Our target was a bacterial cupin, from a family known for its small β-barrel fold. Its sequence: MRKSIRSRTFLTGAAALTLLVTTSSPVLADDGAAVEVLRTEELPGIPGKEAVMLTVTYPPGGSSMPHRHDAHVFVYVLEGSVVMQVDGEEPVTLRRGQTFHEKPSDVHRRSANASGTEPAKFLVFIVKDKGAPVSRPAE

The site consisted mostly of loops, offering acidic side chains, prolines and exposed backbone. We started from this antibody Fv: VH: QVQLQESGPGLVKPSQTLSLTCSFSGFPFDYINLAIGWIRQPSGKGLEWLAYIFWDDEKNYNPSLKSRLTISKDTSKNQVSLKITSVTAADTAVYFCARGNRARVSYWGQGTLVTVSS VL: DIQMTQSTSSLSASVGDRVTITCRASQRINKNLAWYQQKPGKAVKLLIYYASWLRSGVPSRFSGSGSGTDYTLTISSLQQEDFATYFCQQSWPKVFTFGQGTKLEIK

Predicted complex (target, then binder):
């Protein structure tokens, strides 16, 4: 039976093998954006891939450094407004209910709260190689 | 690692222009919402925000001082500069370079003392 | 401009005490408030932003709370290194203003 996991920083010990994800950062954020992994699942029928669902909350004025995922990434805005831009495309401002997609080859140039006074929160759904980090710095 | 280093004249005479330079390193100044600017503290007193310049060259000034302040950046030198015209003894303070965003200050320099005196 | 008032300019406490520092805004600021620690000879440090968000690397004994016009910084068990001056700061909407500071002294 497949289990769903909402990762919150748990200290079970037995699954300590996954602890080494220490270097994987879900989002390269400046000034302490909150990232919460909601679910990670292997994908039967798509060998070597897994899916991750997580949320990112930006405090007012918050942003992430340029990064890449090497994955398909889908964004759904839950609260507030965010600016999203991949290299080679125009930035877009997304409000609650709007979506964004990043391809594996994309560099996410801009990811930021559009507000200096209200927080923003968005859902991220990622289909990536099993065991790969959720994101890495743009090179 | 983020580093901010202030450079200033130490002593300035009344009515002159005070010029300050912040040299920064450890980050590119092209992240959205990123700002660098200046905060000052007179001896034994509180903090007063002066100005921010943003990654996209937007500038925000303290309204009470705006007519005397000019902030600018030179990204080729990794520097942000502040000029304060027509200084008086009230401008004597420690001046901090600051990096932050629209909501807060995340990194502060050690500060440089500027004394306005005849 | 929005005025930030820290009604207590100096506060004495002992190691191990629970300490609360308050800050009041002249109008509602929707939790757009940060707390800073200043010690002589050291760079000023951001502790708390958006009223209650703890900055990474700041000890968990620090916490913030408040809404509307009234905000607090709490140190749950005071340590030797916590003796410093604490400032609140608001950012609504584009202008930063600071409280005058609260100096936390030993004894």
């Amino acid at each position: 039976m497949r289990k769903s996991i909402r990762s919150r920083t748990f200290l079970t010990g037995a699954a300590a093998l996954t602890l080494l994800v220490t270097t994987s950062s879900p989002v390269l954020a400046d000034d302490g954006a909150a990232v919460e992994v909601l679910r990670t699942e292997e994908l039967p029928g798509i060998p070597g891939k897994e899916a991750v669902m997580l949320t990112v909350t930006y405090p007012p004025g918050g942003s992430s450094m340029p990064h890449r995922h090497d994955a398909h990434v889908f964004v759904y805005v839950l609260e507030g407004s965010v600016v999203m831009q991949v290299d080679g495309e125009e930035p877009v401002t997304l409000r609650r209910g709007q979506t964004f997609h990043e391809k594996p080859s994309d560099v996410h140039r801009r990811s930021a709260n559009a507000s200096g006074t209200e927080p923003a929160k968005f859902l991220v759904f990622i289909v990536k190689d099993k065991g790969a980090p959720v994101s890495r710095p743009a090179e | 690692q983020v580093q901010l280093q202030e450079s200033g004249p130490g002593l300035v005479k009344p009515s002159q222009t005070l010029s300050l330079t912040c040299s920064f390193s450890g980050f590119p100044f092209d992240y959205i919402n990123l700002a660098i600017g200046w905060i000052r503290q007179p001896s034994g007193k509180g903090l007063e925000w002066l100005a921010y310049i943003f990654w996209d060259d937007e500038k925000n000034y303290n309204p009470s001082l705006k007519s005397r302040l000019t902030i600018s950046k030179d990204t080729s030198k990794n520097q942000v500069s502040l000029k304060i015209t027509s200084v008086t003894a009230a401008d004597t303070a420690v001046y901090f370079c600051a990096r932050g965003n629209r909501a807060r200050v995340s990194y502060w320099g050690q500060g440089t003392l500027v004394t306005v005196s005849s | 401009d929005i005025q930030m008032t820290q009604s207590t300019s100096s506060l004495s406490a002992s190691v191990g005490d629970r300490v609360t520092i308050t800050c009041r805004a002249s109008q509602r600021i929707n939790k757009n408030l940060a707390w800073y620690q200043q010690k002589p000879g050291k760079a000023v440090k951001l502790l708390i932003y958006y009223a209650s968000w703890l900055r990474s690397g700041v000890p968990s004994r620090f916490s913030g709370s408040g809404s509307g016009t009234d905000y607090t910084l709490t140190i749950s068990s005071l340590q030797q290194e916590d003796f410093a001056t604490y400032f609140c700061q608001q950012s609504w909407p584009k202008v930063f203003t600071f409280g005058q500071g609260t100096k936390l002294e030993i004894k």

Numbering runs sequentially along each chain. Binder residues carry VH or VL, and the rest, such as the site's D30, D31, P59, P60 and T117, belong to the target. Every structure and every shift in binding here was computed, not measured.

## Variant 1: VL N32W

VL N32W came out far behind the starting design, our first baseline, in the prediction. The asparagine had rested against T117 and hydrogen-bonded to its backbone. With tryptophan, no reliable binding arrangement emerged, suggesting that this spot needed a small polar group.

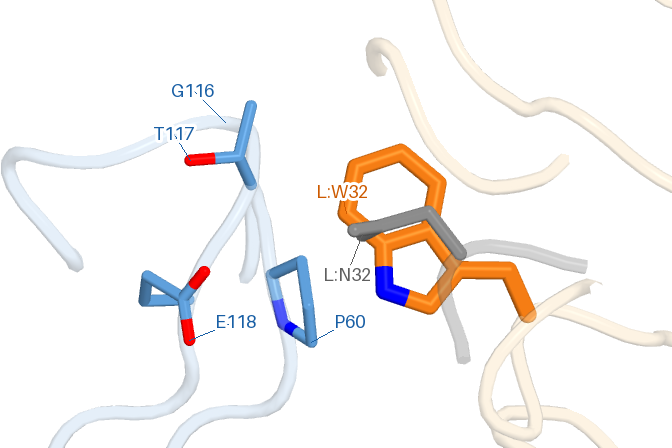
VL N32W near target G116, T117 and E118, with the old side chain gray, the new one orange and target residues blue. Only one of the repeated predictions is pictured each time, with dashes for its possible hydrogen bonds; some don't hold up in repeat predictions, and the text doesn't count them.

## Variant 2: VL Y49K and Y50L

Together, VL Y49K and Y50L also landed far behind in the prediction. VL Y49 had covered P59 and hydrogen-bonded to the G32 backbone, while VL Y50 lay against P60 and P119. The variant could not be placed with confidence, perhaps because flat aromatic rings suit prolines better.

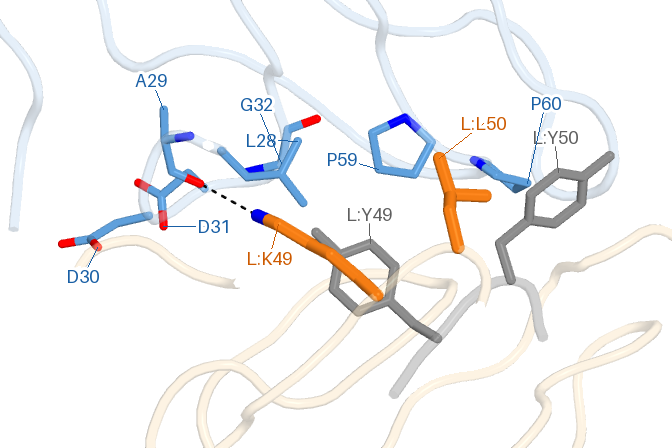
VL Y49K and Y50L near target G32, P59 and P60.

## Variant 3: VH A103I and VL W92N

The prediction put VH A103I with VL W92N far behind. The alanine had touched P60, and the tryptophan T117. The new arrangement was uncertain, and we could not separate possible crowding by isoleucine from the loss of the ring.

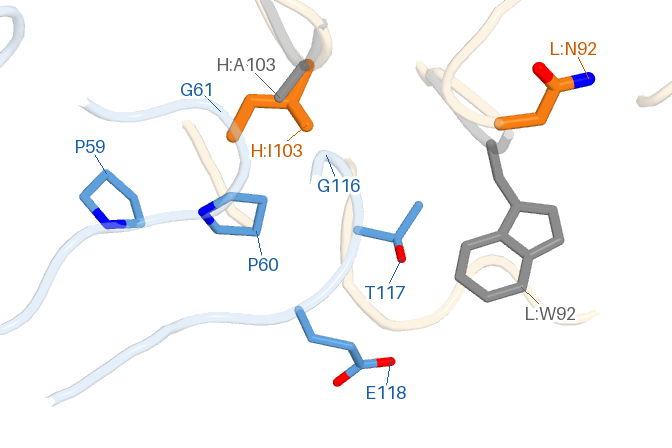
VH A103I and VL W92N near target P60 and T117.

## Variant 4: VH I32E and N33L

VH I32E plus N33L came out far behind, without a trustworthy modelled complex. The isoleucine had nestled against V83, R110 and A112, where a charge may have fitted poorly. The asparagine had touched G61 and hydrogen-bonded to the N113 backbone, a bond leucine's side chain cannot make.

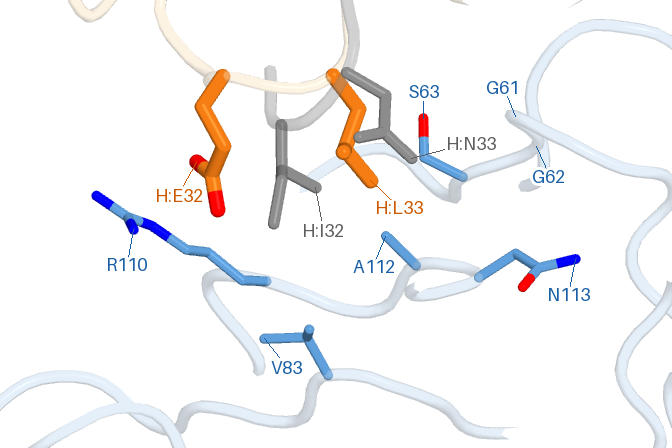
VH I32E and N33L near target V83, R110, A112 and N113.

## Variant 5: VL W92H

VL W92H came out ahead in the prediction and became the baseline. The smaller ring still leaned on T117, while elsewhere VH N101 gained a hydrogen bond to D31. Histidine may have let the neighbouring loops settle better.

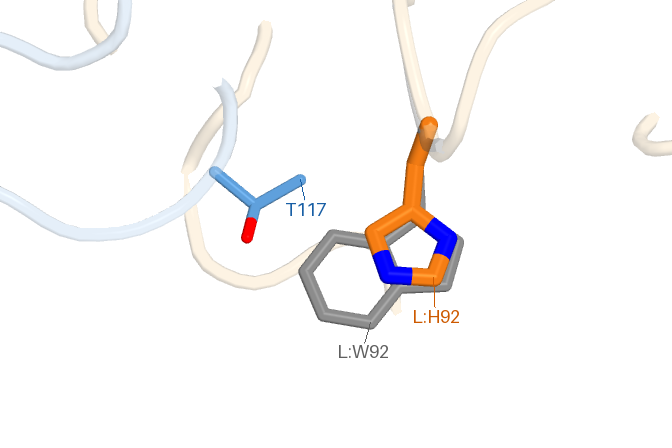
VL W92H beside target T117.

## Variant 6: VH I32V and N33L, VL L54F and S56R

Combining VH I32V and N33L with VL L54F and S56R left the design far behind, its predicted placement unresolved. Neither VL position had held a steady contact. Valine shortened the side chain against V83, R110 and A112, and leucine removed the amide bonded to the G61 and N113 backbone. VH N33L, shared with variant 4, was a suspect but was never tested alone.

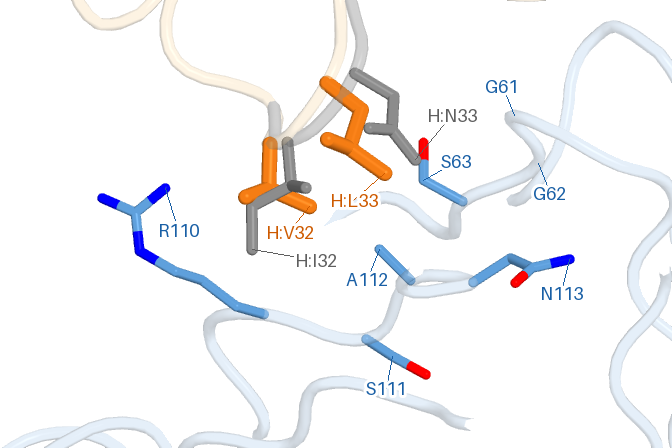
VH I32V and N33L near target G61, R110, A112 and N113.

## Variant 7: VH N60R and S106H

With VH N60R and S106H, the design moved ahead in the prediction, and both were carried forward. Histidine kept serine's hydrogen bond to D31 and added packing against D30 and D31, whereas VH position 60 made no lasting contact either way. VL W53 traded T57 for A33, VH I32 lost its backbone bond to S63, and VH N33 stopped packing against G61. Histidine seemed the likelier contributor, though neither change was isolated.

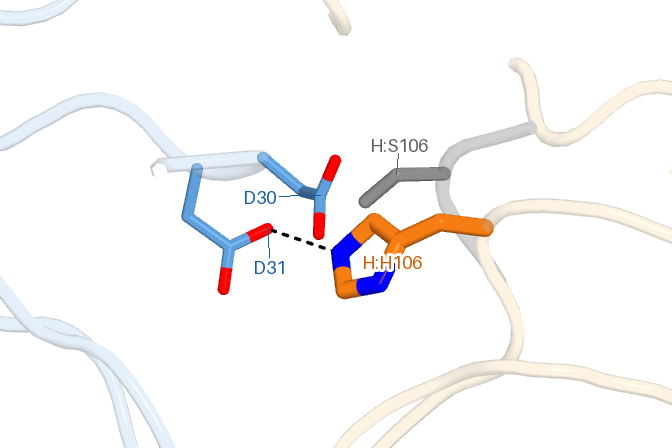
VH S106H beside target D30 and D31.

## Variant 8: VH I36V and R99K

VH I36V with R99K finished about level in the prediction, so the baseline stayed. Lysine preserved arginine's salt bridge to D30, suggesting that either positive side chain could serve. VH position 36 had no stable target contact before or after, and VL W53 regained T57.

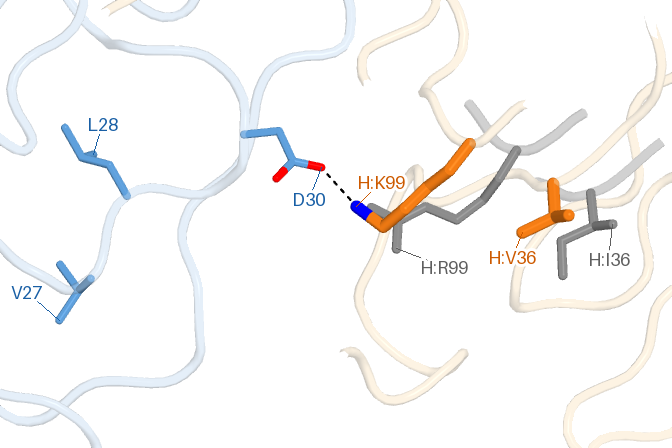
VH I36V and R99K, with target V27, L28 and D30.

## Variant 9: VH N101Y

On its own, VH N101Y fell far behind in the prediction. The asparagine had linked two target loops, hydrogen-bonding to D31 and the G61 backbone. Tyrosine yielded no dependable arrangement, probably because it was too large for that gap.

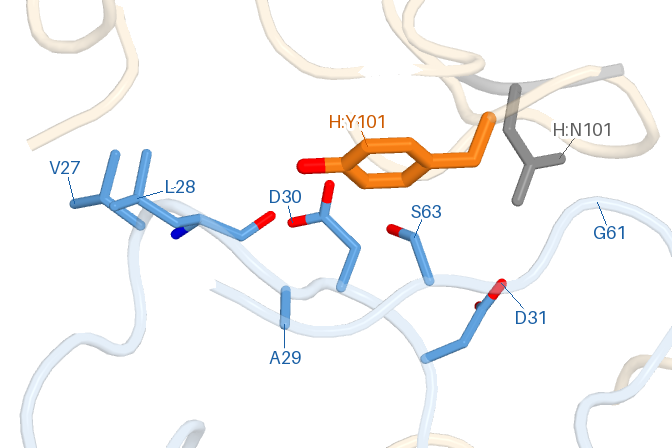
VH N101Y near target D30, D31 and G61.

## Variant 10: VH Y31T and R104A

The pair VH Y31T and R104A came out far behind in the prediction. Threonine kept tyrosine's contact with M65 but lost P66. Alanine gave up arginine's salt bridge to D31 and hydrogen bond to the P60 backbone. The binder shifted, and VH R99, N101 and H106 lost their bonds to D30 or D31, suggesting an interdependent network.

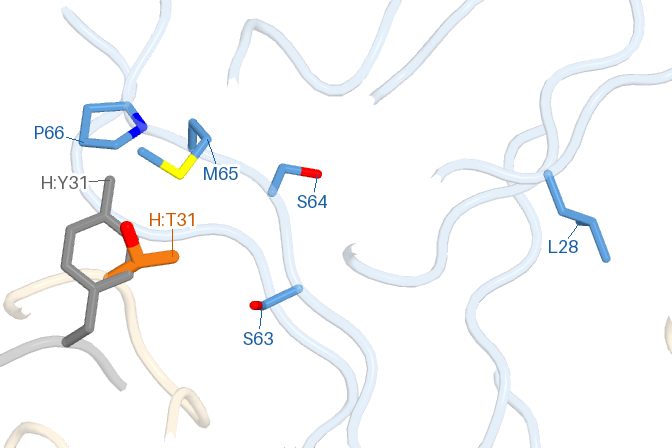
VH Y31T near target M65 and P66.

## Variant 11: VH L34V and R99K, VL A51T and P93T

The prediction placed VH L34V and R99K with VL A51T and P93T ahead, and all four entered the baseline. Lysine kept the D30 salt bridge. VL P93 had only grazed T117, and none of the other three new residues engaged the target steadily. The contacts did not explain this gain.

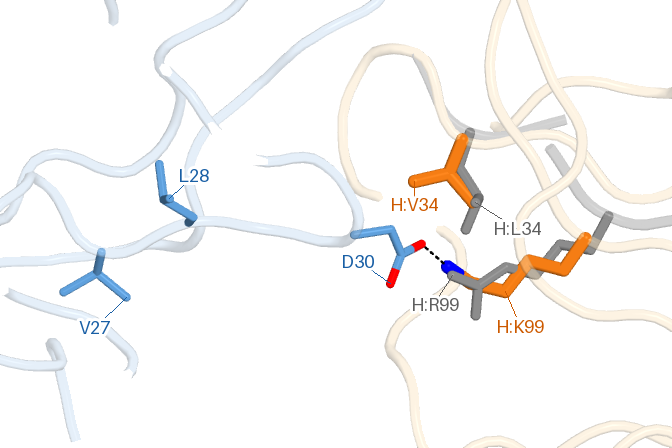
VH L34V and R99K, with target V27, L28 and D30.

## Variant 12: VH Y107D and VL R55E

VH Y107D with VL R55E came out behind in the prediction. Both original residues had brushed D30; afterwards, the aspartate held no steady contact and the glutamate only skimmed K3. Despite new contacts from VH A103 and R104, the salt bridge from VH K99 to D30 disappeared, as did some packing by VH R102 and H106. Added negative charge plausibly repelled the acidic loop.

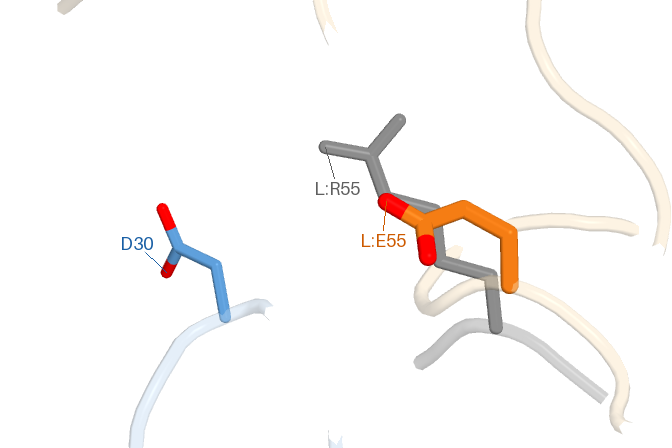
VL R55E near target D30.

## Variant 13: VH Y107W

VH Y107W roughly tied with the baseline in the prediction and was not kept. Tryptophan turned a glancing contact with D30 into a hydrogen bond, which perhaps only repaid the cost of displacing water.

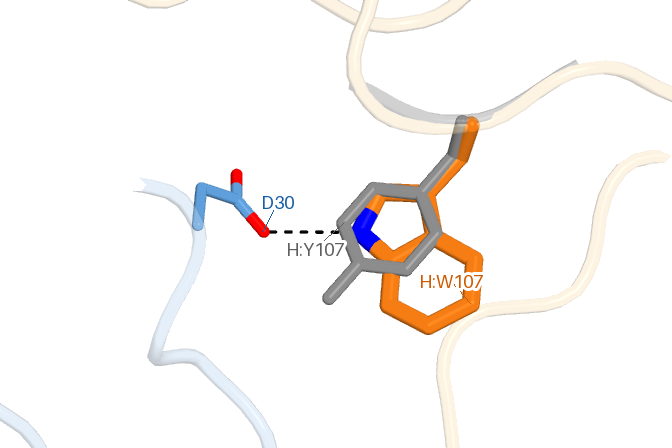
VH Y107W beside target D30.

## Variant 14: VL Y49M and Y50M

VL Y49M and Y50M put the design behind in the prediction. The methionines retained contacts with D31, P60 and P119, but both lost P59, and the hydrogen bond to the G32 backbone vanished. The binder shifted, gaining packing at M65 and P60 but losing the backbone bond between VH D30 and target R110. As in variant 2, the tyrosine pair appeared better suited to these prolines.

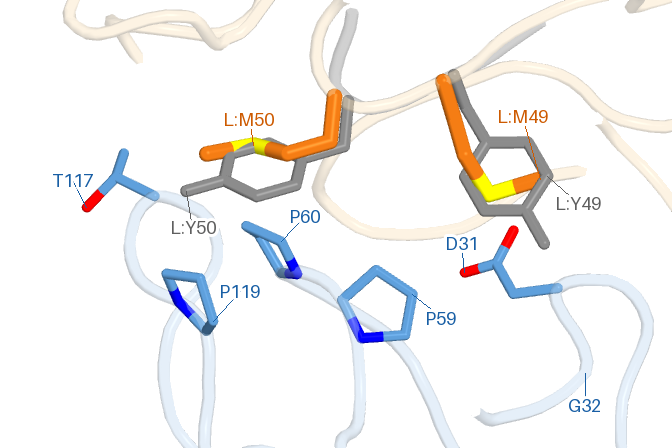
VL Y49M and Y50M near target G32, P59, P60 and P119.

## What the predictions favored

The best design was variant 11, which came out far ahead of the start in the prediction. It carried VH L34V, N60R, R99K and S106H, with VL A51T, W92H and P93T: VH: QVQLQESGPGLVKPSQTLSLTCSFSGFPFDYINVAIGWIRQPSGKGLEWLAYIFWDDEKRYNPSLKSRLTISKDTSKNQVSLKITSVTAADTAVYFCAKGNRARVHYWGQGTLVTVSS VL: DIQMTQSTSSLSASVGDRVTITCRASQRINKNLAWYQQKPGKAVKLLIYYTSWLRSGVPSRFSGSGSGTDYTLTISSLQQEDFATYFCQQSHTKVFTFGQGTKLEIK

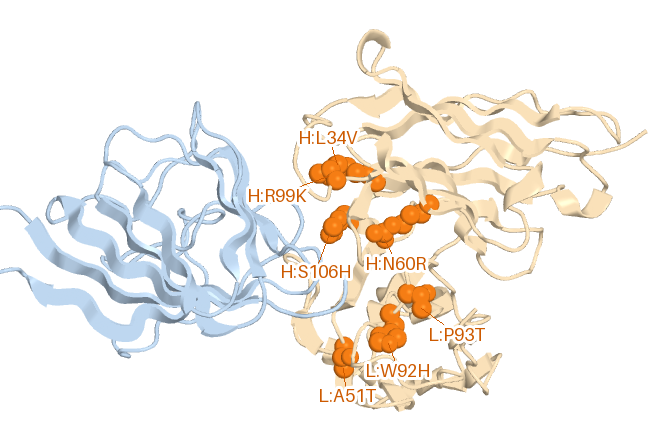
The whole final complex, with the target pale blue, the binder pale orange and side chains differing from the start as orange spheres.

Its confidently modelled interface suggested what this target wanted. At the acidic D30 and D31, the predictions favored positive charge and hydrogen-bond donors: lysine or arginine at VH 99, with VH R104 and H106. Along exposed backbone, they favored compact asparagines at VH 33, VH 101 and VL 32. Over the prolines, they favored aromatic rings, supplied by VL Y49, Y50 and W53 and by VH Y31, while hydrophobic VH I32 covered V83 and A112. At VL 92, histidine was preferred to tryptophan.

The predictions argued against putting bulky rings in place of those asparagines. With less certainty, because the changes came in groups, they also argued against replacing the tyrosines over the prolines, removing VH N33 or R104, and adding negative charge beside the acidic loop.